# Mutations in a minibinder designed against a cupin type-2 domain-containing protein

The target is a cupin type-2 domain-containing protein from unclassified Chloroflexota.

Target sequence: MRVIRPRPSARERSRGEIFRGEVFTQQVVGEEASPRILEVAFTSGARTKLHTHTSDQVLLIQAGHGVVGTRNEKHEVASGDVVVIPAGEPHFHGAADGQDMTHYSVLGSDNQTTVLE

Starting minibinder sequence: MEREGLVEVLVEDGTLVVIWRLRDENGNIVYQITAIKDRNGRLPVEIFIKKSYEEARRLAEELLRR

Predicted structure:
């Protein structure tokens, strides 16, 4: 058993293709574990592009005000919300306009991500 | 002044359990326990609420043993 208590000071600016805007990340549980957790902090309305995963994705909303959506719908999310996104479903997520949002992203160890935009 | 948010992440091979400190509708501190298992990229999720950290931690350890 491992116990992990992530610290905001470990966040680093991400320049991943999947992101629009200023986003910071840290690994909470890395690739050697399954499932794994990445903390993602979206600033000032930053969001992902539309994308898919080959595994399910679970988002654990830590703080702030966010949005999760598909091509056809959007949902506002806040601290304590749990979002389950099935494998293969095109989706995006991030901060609401002019807001910040932090969530944890949980994925299977064998996941592959495809950016659709 | 206990802050809402992530309390800790507990990991056992193939299982992830997360304990959150939240406030309920009445402003009382509660603990949400989220267990996530990786079953070949499927991530079944179970969610529980406990009123104390001790209860939340005991449940989390039990969930890791399943």
């Amino acid at each position: 058993m491992r116990v992990i208590r992530p610290r905001p000071s470990a966040r680093e600016r991400s320049r991943g293709e999947i992101f629009r805007g200023e986003v910071f990340t840290q690994q909470v549980v890395g690739e050697e574990a399954s499932p794994r957790i990445l903390e993602v902090a979206f600033t000032s309305g930053a969001r992902t592009k539309l994308h898919t995963h080959t595994s399910d994705q679970v988002l654990l909303i830590q703080a702030g005000h966010g949005v999760v959506g598909t091509r056809n719908e959007k949902h506002e999310v806040a601290s304590g919300d749990v979002v389950v996104i099935p494998a293969g479903e095109p989706h995006f997520h991030g901060a609401a306009d002019g807001q910040d949002m932090t969530h944890y992203s949980v994925l299977g160890s064998d996941n592959q991500t495809t950016v659709l935009e | 002044m206990e802050r809402e948010g992530l309390v800790e992440v507990l990991v056992e091979d193939g299982t992830l359990v997360v304990i959150w400190r939240l406030r309920d509708e009445n402003g009382n501190i509660v603990y949400q326990i989220t267990a996530i298992k990786d079953r070949n990229g499927r991530l079944p999720v179970e969610i529980f609420i406990k009123k104390s950290y001790e209860e939340a931690r005991r449940l989390a350890e039990e969930l890791l043993r399943r």

All structures and effects described here come from computational prediction and evaluation of the binding interface, and none is measured.

## 1. Positions 9 and 43

Lysine in place of Val9 and arginine in place of Leu43 are predicted to diminish binding sharply. In the starting design, the first baseline, Val9 pairs its backbone with target Ile4, while Leu43 lies against target Asp56, Gln57, Val58, Val106 and Leu107. The mutant cannot be placed reliably on the target. Putting a charge in that largely hydrophobic patch is a plausible cause, and the baseline stands.

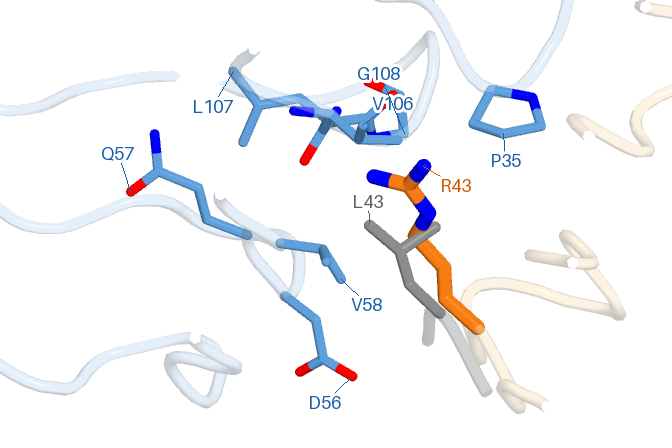
Arginine in place of Leu43, overlaid on the earlier pose near target Asp56, Val58, Val106 and Leu107, with the old side chain gray, the new one orange and target residues blue. The close-ups each come from a single predicted structure, whose polar contacts are dashed; the text goes by what most predictions agree on, which may be fewer bonds.

## 2. Positions 14, 16 and 47

Asparagine in place of Gly14, valine in place of Leu16 and valine in place of Ile47 are predicted to boost binding greatly. Loop position 14 loses its backbone hydrogen bond to target Ser34. On the binder's strands, Val16 keeps target Pro35 and Ile37 but releases Val106, and Val47 only grazes target Val82. These thinner contacts do not explain the gain, although valine generally suits strands. All three mutations enter the baseline.

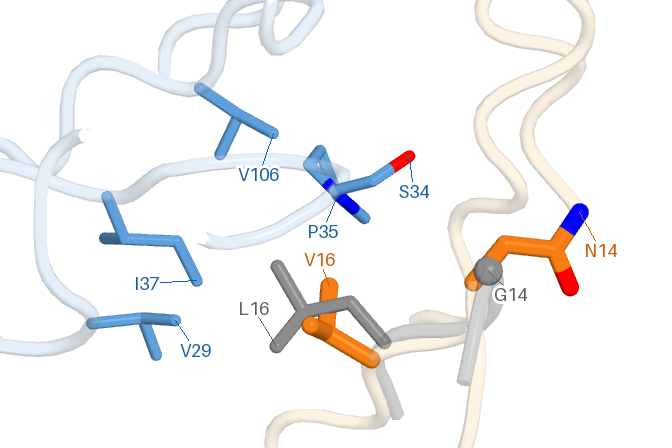
Valine in place of Leu16 and asparagine in place of Gly14, with target Ser34, Pro35, Ile37 and Val106.

## 3. Positions 20 and 42

With leucine in place of Trp20 and lysine in place of Arg42, the mutant is predicted to boost binding. Leu20 keeps the tryptophan's contact with target Gln62 and adds Tyr104, while position 42 remains marginal. Binder Gln32 and Thr34 now reach target Gly80 and Leu60, respectively. The smaller leucine may let the sheet settle differently, though its effect is not isolated. This mutant becomes the baseline.

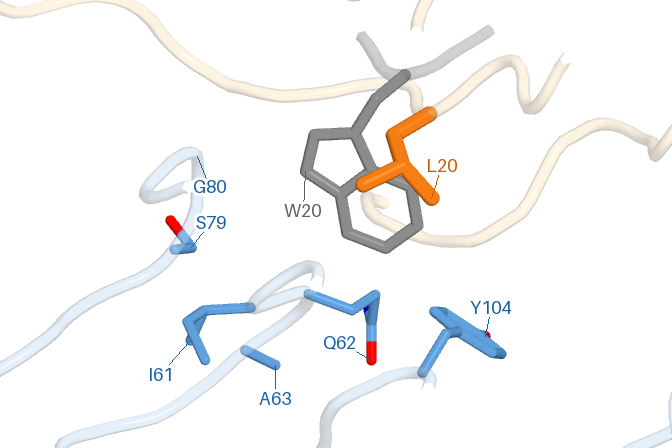
Leucine in place of Trp20, with target Gln62, Gly80 and Tyr104.

## 4. Positions 45 and 57

Isoleucine in place of Val45 and lysine in place of Arg57 leave predicted binding essentially unchanged. Both preserve the local chemistry: strand position 45 still rests on target Val58, and helix position 57 still holds a positive charge near target Arg5. Neither is retained.

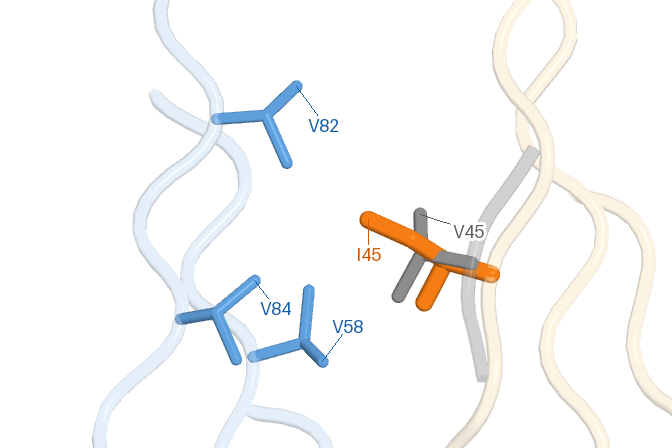
Isoleucine in place of Val45, with target Val58, Val82 and Val84.

## 5. Positions 4, 41 and 43

Lysine in place of Glu4, serine in place of Gly41 and phenylalanine in place of Leu43 are predicted to diminish binding. Lys4 has no lasting contact, Ser41 adds a hydrogen bond to target Asp110, and Phe43 extends to target Pro35 and Gly108. However, binder Asp38 loses its contact with target Pro35 and its hydrogen bond to Ser109, suggesting that the extra bulk disturbs this binder loop. The baseline is kept.

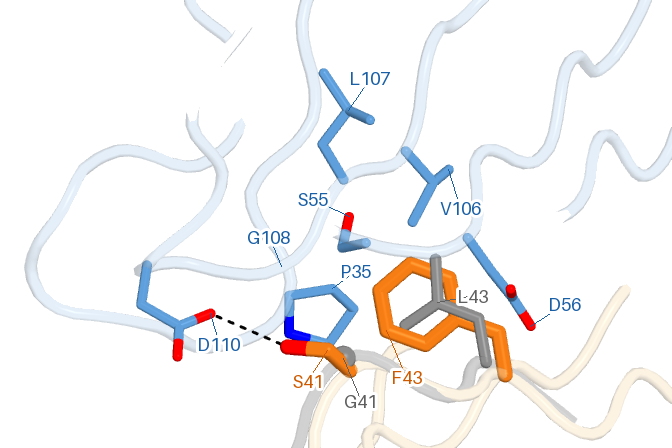
Phenylalanine in place of Leu43 and serine in place of Gly41, with target Pro35, Asp56, Gly108 and Asp110.

## 6. Positions 12, 43 and 53

The mutant with methionine in place of Glu12, lysine in place of Leu43 and glutamate in place of Tyr53 is predicted to diminish binding. Position 12 still touches target Met1, and position 53 loses only a faint contact with target Arg5. Lys43 stays beside target Asp56 but abandons Val58, Val106 and Leu107, so lost hydrophobic packing is a likely cause. The mutant is set aside.

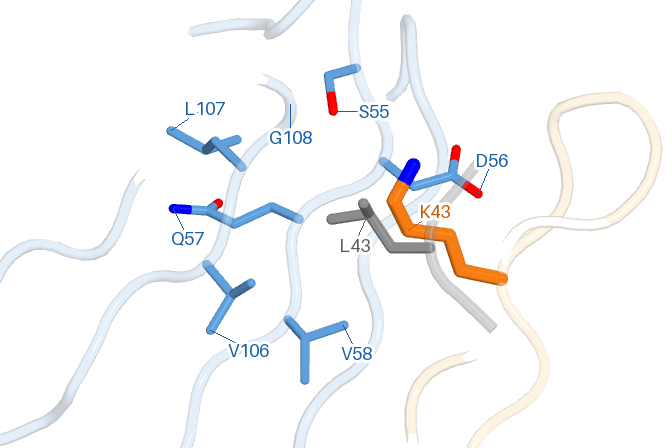
Lysine in place of Leu43, with target Asp56, Val58, Val106 and Leu107.

## 7. Positions 6, 20 and 43

Isoleucine in place of Leu6, isoleucine in place of Leu20 and tyrosine in place of Leu43 are predicted to diminish binding substantially. Ile6 keeps target Pro6 and Tyr104, and Ile20 trades target Gln62 for Leu60. Tyr43 reaches target Pro35 and hydrogen-bonds to the Gly108 backbone, but binder Asp38 loses packing against target Ser34 and Pro35, and binder Val16 leaves target Ile37. The ring may crowd its neighbors. The baseline is unchanged.

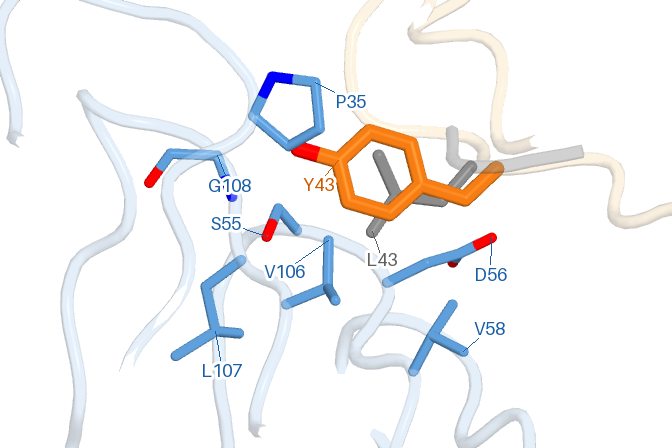
Tyrosine in place of Leu43, with target Pro35, Asp56, Val106 and Gly108.

## 8. Positions 8, 18 and 32

Tryptophan in place of Glu8, tyrosine in place of Val18 and tyrosine in place of Gln32 have little predicted effect on binding. Trp8 gives up the salt bridge to target Arg5 and the contact with Val3, and Tyr32 loses the hydrogen bond to target Gly80. Tyr18 adds target Tyr104, while binder Arg3 and Gly5 form backbone bonds with target Gly64 and Gln62. Gains and losses may cancel, and nothing is carried forward.

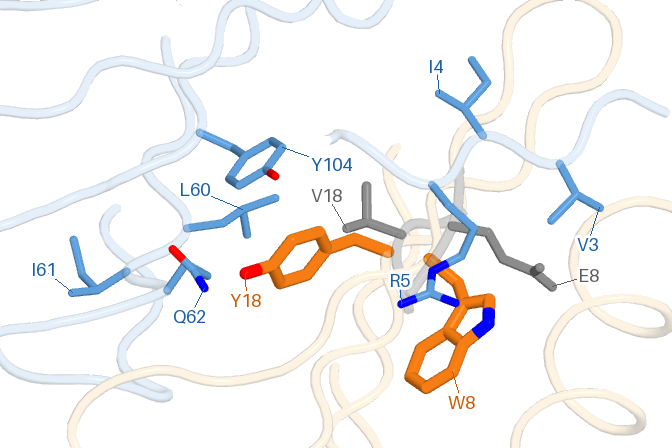
Tryptophan in place of Glu8 and tyrosine in place of Val18, with target Val3, Arg5, Leu60 and Tyr104.

## 9. Positions 6 and 12

Predicted binding holds level with histidine in place of Leu6 and leucine in place of Glu12. His6 no longer engages target Pro6 or Tyr104, and Leu12 only brushes target Met1. These first-strand contacts may be dispensable, or one mutation may offset the other. The baseline stands.

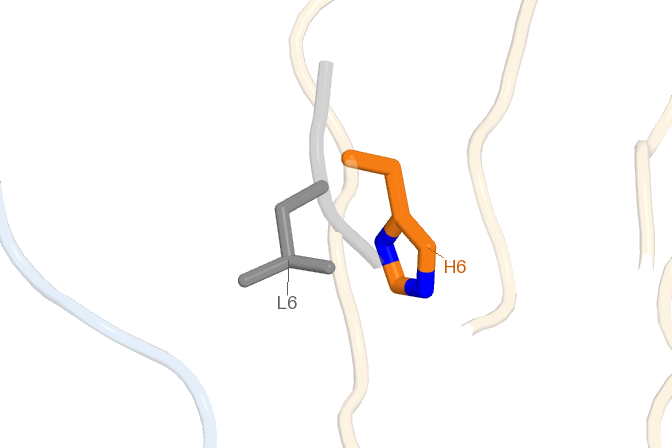
Histidine in place of Leu6, with the old binder overlaid on the new pose and no target residue near enough to draw.

## 10. Positions 9 and 43

Alanine in place of Val9, together with tyrosine in place of Leu43, is predicted to diminish binding severely. Ala9 preserves the backbone pairing with target Ile4. Tyr43 again bonds to target Gly108, and binder Val16 and Asp38 lose the same packing as in mutant 7. The repetition points toward the tyrosine, and the mutant is dropped.

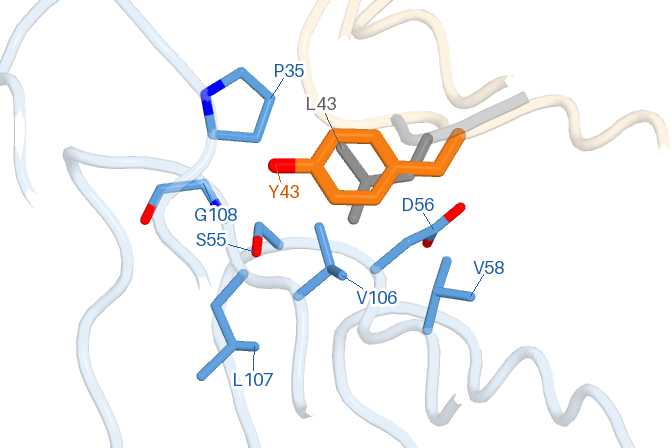
Tyrosine in place of Leu43, with target Pro35, Val58, Leu107 and Gly108.

## 11. Positions 43 and 57

Methionine in place of Leu43 and isoleucine in place of Arg57 are predicted to diminish binding. Met43 keeps the leucine's contacts and adds target Gln57, and Ile57 removes a positive charge from beside target Arg5. Both look harmless, so the contacts offer little explanation, apart from binder Leu20 leaving target Tyr104. Neither mutation is adopted.

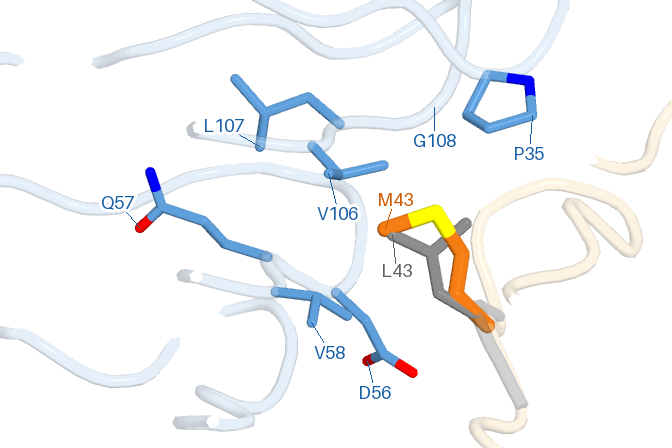
Methionine in place of Leu43, with target Asp56, Gln57, Val58 and Val106.

## 12. Positions 8 and 32

Introducing isoleucine in place of Glu8 and tryptophan in place of Gln32 is predicted to diminish binding. Both stay against their target partners, but the salt bridge to Arg5 and the hydrogen bond to the Gly80 backbone disappear. Mutant 8 loses the same bonds without penalty, perhaps because it gains backbone bonds that this one lacks. The baseline is retained.

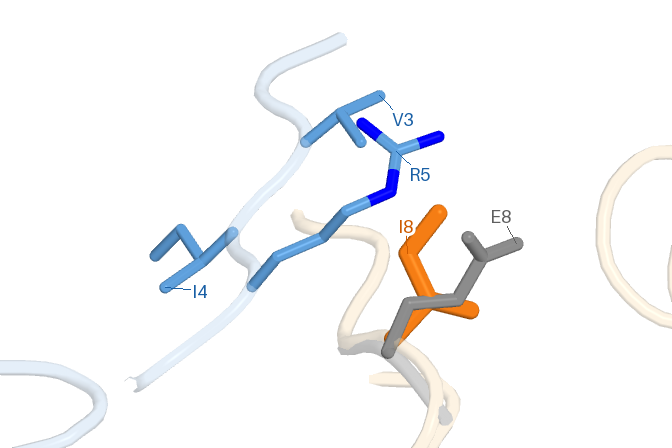
Isoleucine in place of Glu8, with target Val3, Ile4 and Arg5.

## 13. Positions 22 and 43

Aspartate in place of Leu22 and tyrosine in place of Leu43 are predicted to diminish binding markedly. Position 22 only skims target Ser79 and Gly80, before and after. Tyr43 bonds to target Gly108 but loses the backbone bond to Asp56, and binder Asp38 loses target Pro35 and Ser109. A third large loss with differing companion mutations implicates the tyrosine. The baseline stays.

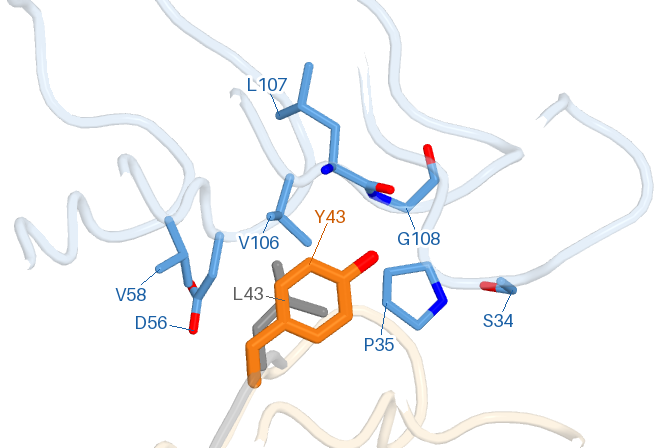
Tyrosine in place of Leu43, with target Ser34, Pro35, Asp56 and Gly108.

## 14. Positions 34, 43 and 53

Valine in place of Thr34, methionine in place of Leu43 and glutamine in place of Tyr53 make no appreciable difference to predicted binding. Val34 keeps target Leu60, and Gln53 has no persistent contact. Met43 exchanges target Val58 for Pro35 and Gln57 while holding Val106 and Leu107. A flexible hydrophobic chain appears tolerable here, which hints that Ile57 contributes to the loss in mutant 11. The baseline is kept.

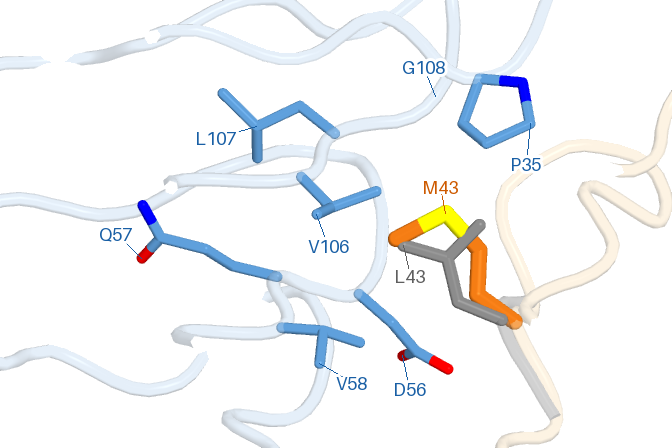
Methionine in place of Leu43, with target Pro35, Gln57, Val106 and Leu107.

## 15. Positions 4, 18 and 41

Arginine in place of Glu4, alanine in place of Val18 and aspartate in place of Gly41 are predicted to diminish binding. Position 4 stays peripheral, while the short Ala18 hardly reaches target Leu60. Asp41 touches target Ser55 and keeps the backbone bond to Asp56, but brings a negative charge toward that acidic residue. Lost packing or repulsion could be responsible, and none of the mutations is kept.

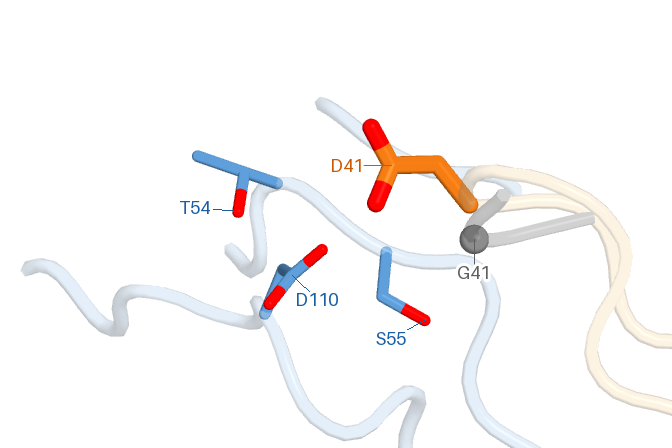
Aspartate in place of Gly41, with target Thr54, Ser55 and Asp110.

## 16. Positions 12 and 13

Leucine in place of Glu12 and lysine in place of Asp13 are predicted to boost binding. Leu12 loosens the contact with target Met1, and loop position 13 remains only faintly in touch with target Ser34, so the contacts do not account for the gain. Removing two negative charges may help, though Leu12 brings no net benefit alongside His6 in mutant 9. Both mutations join the baseline.

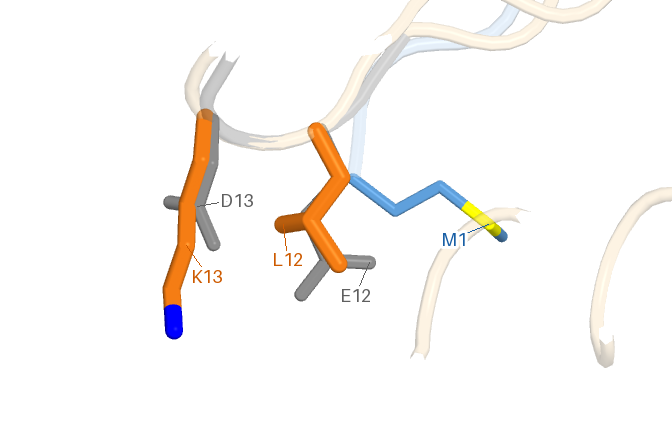
Leucine in place of Glu12 and lysine in place of Asp13, with target Met1.

## Final design and target preferences

Mutant 16 is the best design overall and is predicted to boost binding greatly over the start. It carries Leu12, Lys13, Asn14, Val16, Leu20, Lys42 and Val47.

Final sequence: MEREGLVEVLVLKNTVVVILRLRDENGNIVYQITAIKDRNGKLPVEVFIKKSYEEARRLAEELLRR

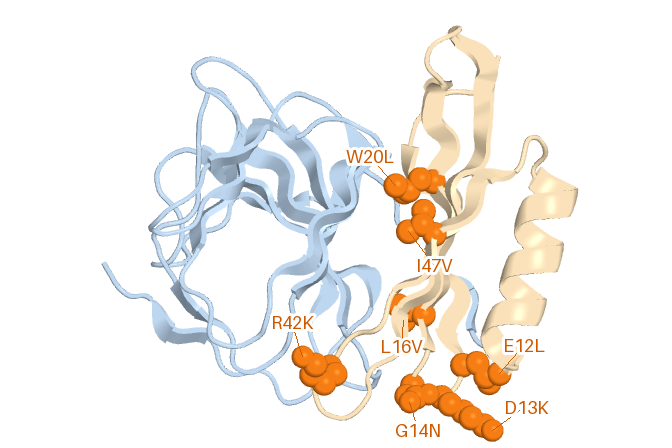
The final complex, with the target pale blue, the binder pale orange and side chains that differ from the start as orange spheres.

The predictions favor a binder whose first strand pairs, through Val9 and Val11, with the backbone of target Ile4 and Arg2. Its sheet presents modest aliphatic side chains: Val16 to target Pro35 and Ile37, Val18 to Leu60, Leu20 to Tyr104, and Ile36, Val45 and Val47 to the surface formed by Val58, Val106 and Val82. An acid at binder position 8 complements target Arg5, though other gains may make up for its loss.

The binder loop from Asp38 to Leu43 appears most sensitive. The predictions favor Asp38 bonded to target Ser34 and Ser109, glycine at 41 against target Asp56, and leucine at 43 on target Val58, Val106 and Leu107, with methionine a possible substitute. Although these positions are never mutated alone, the results argue against side chains at 41 and against charged or aromatic residues at 43, especially tyrosine, whose added contacts repeatedly come with losses at Asp38.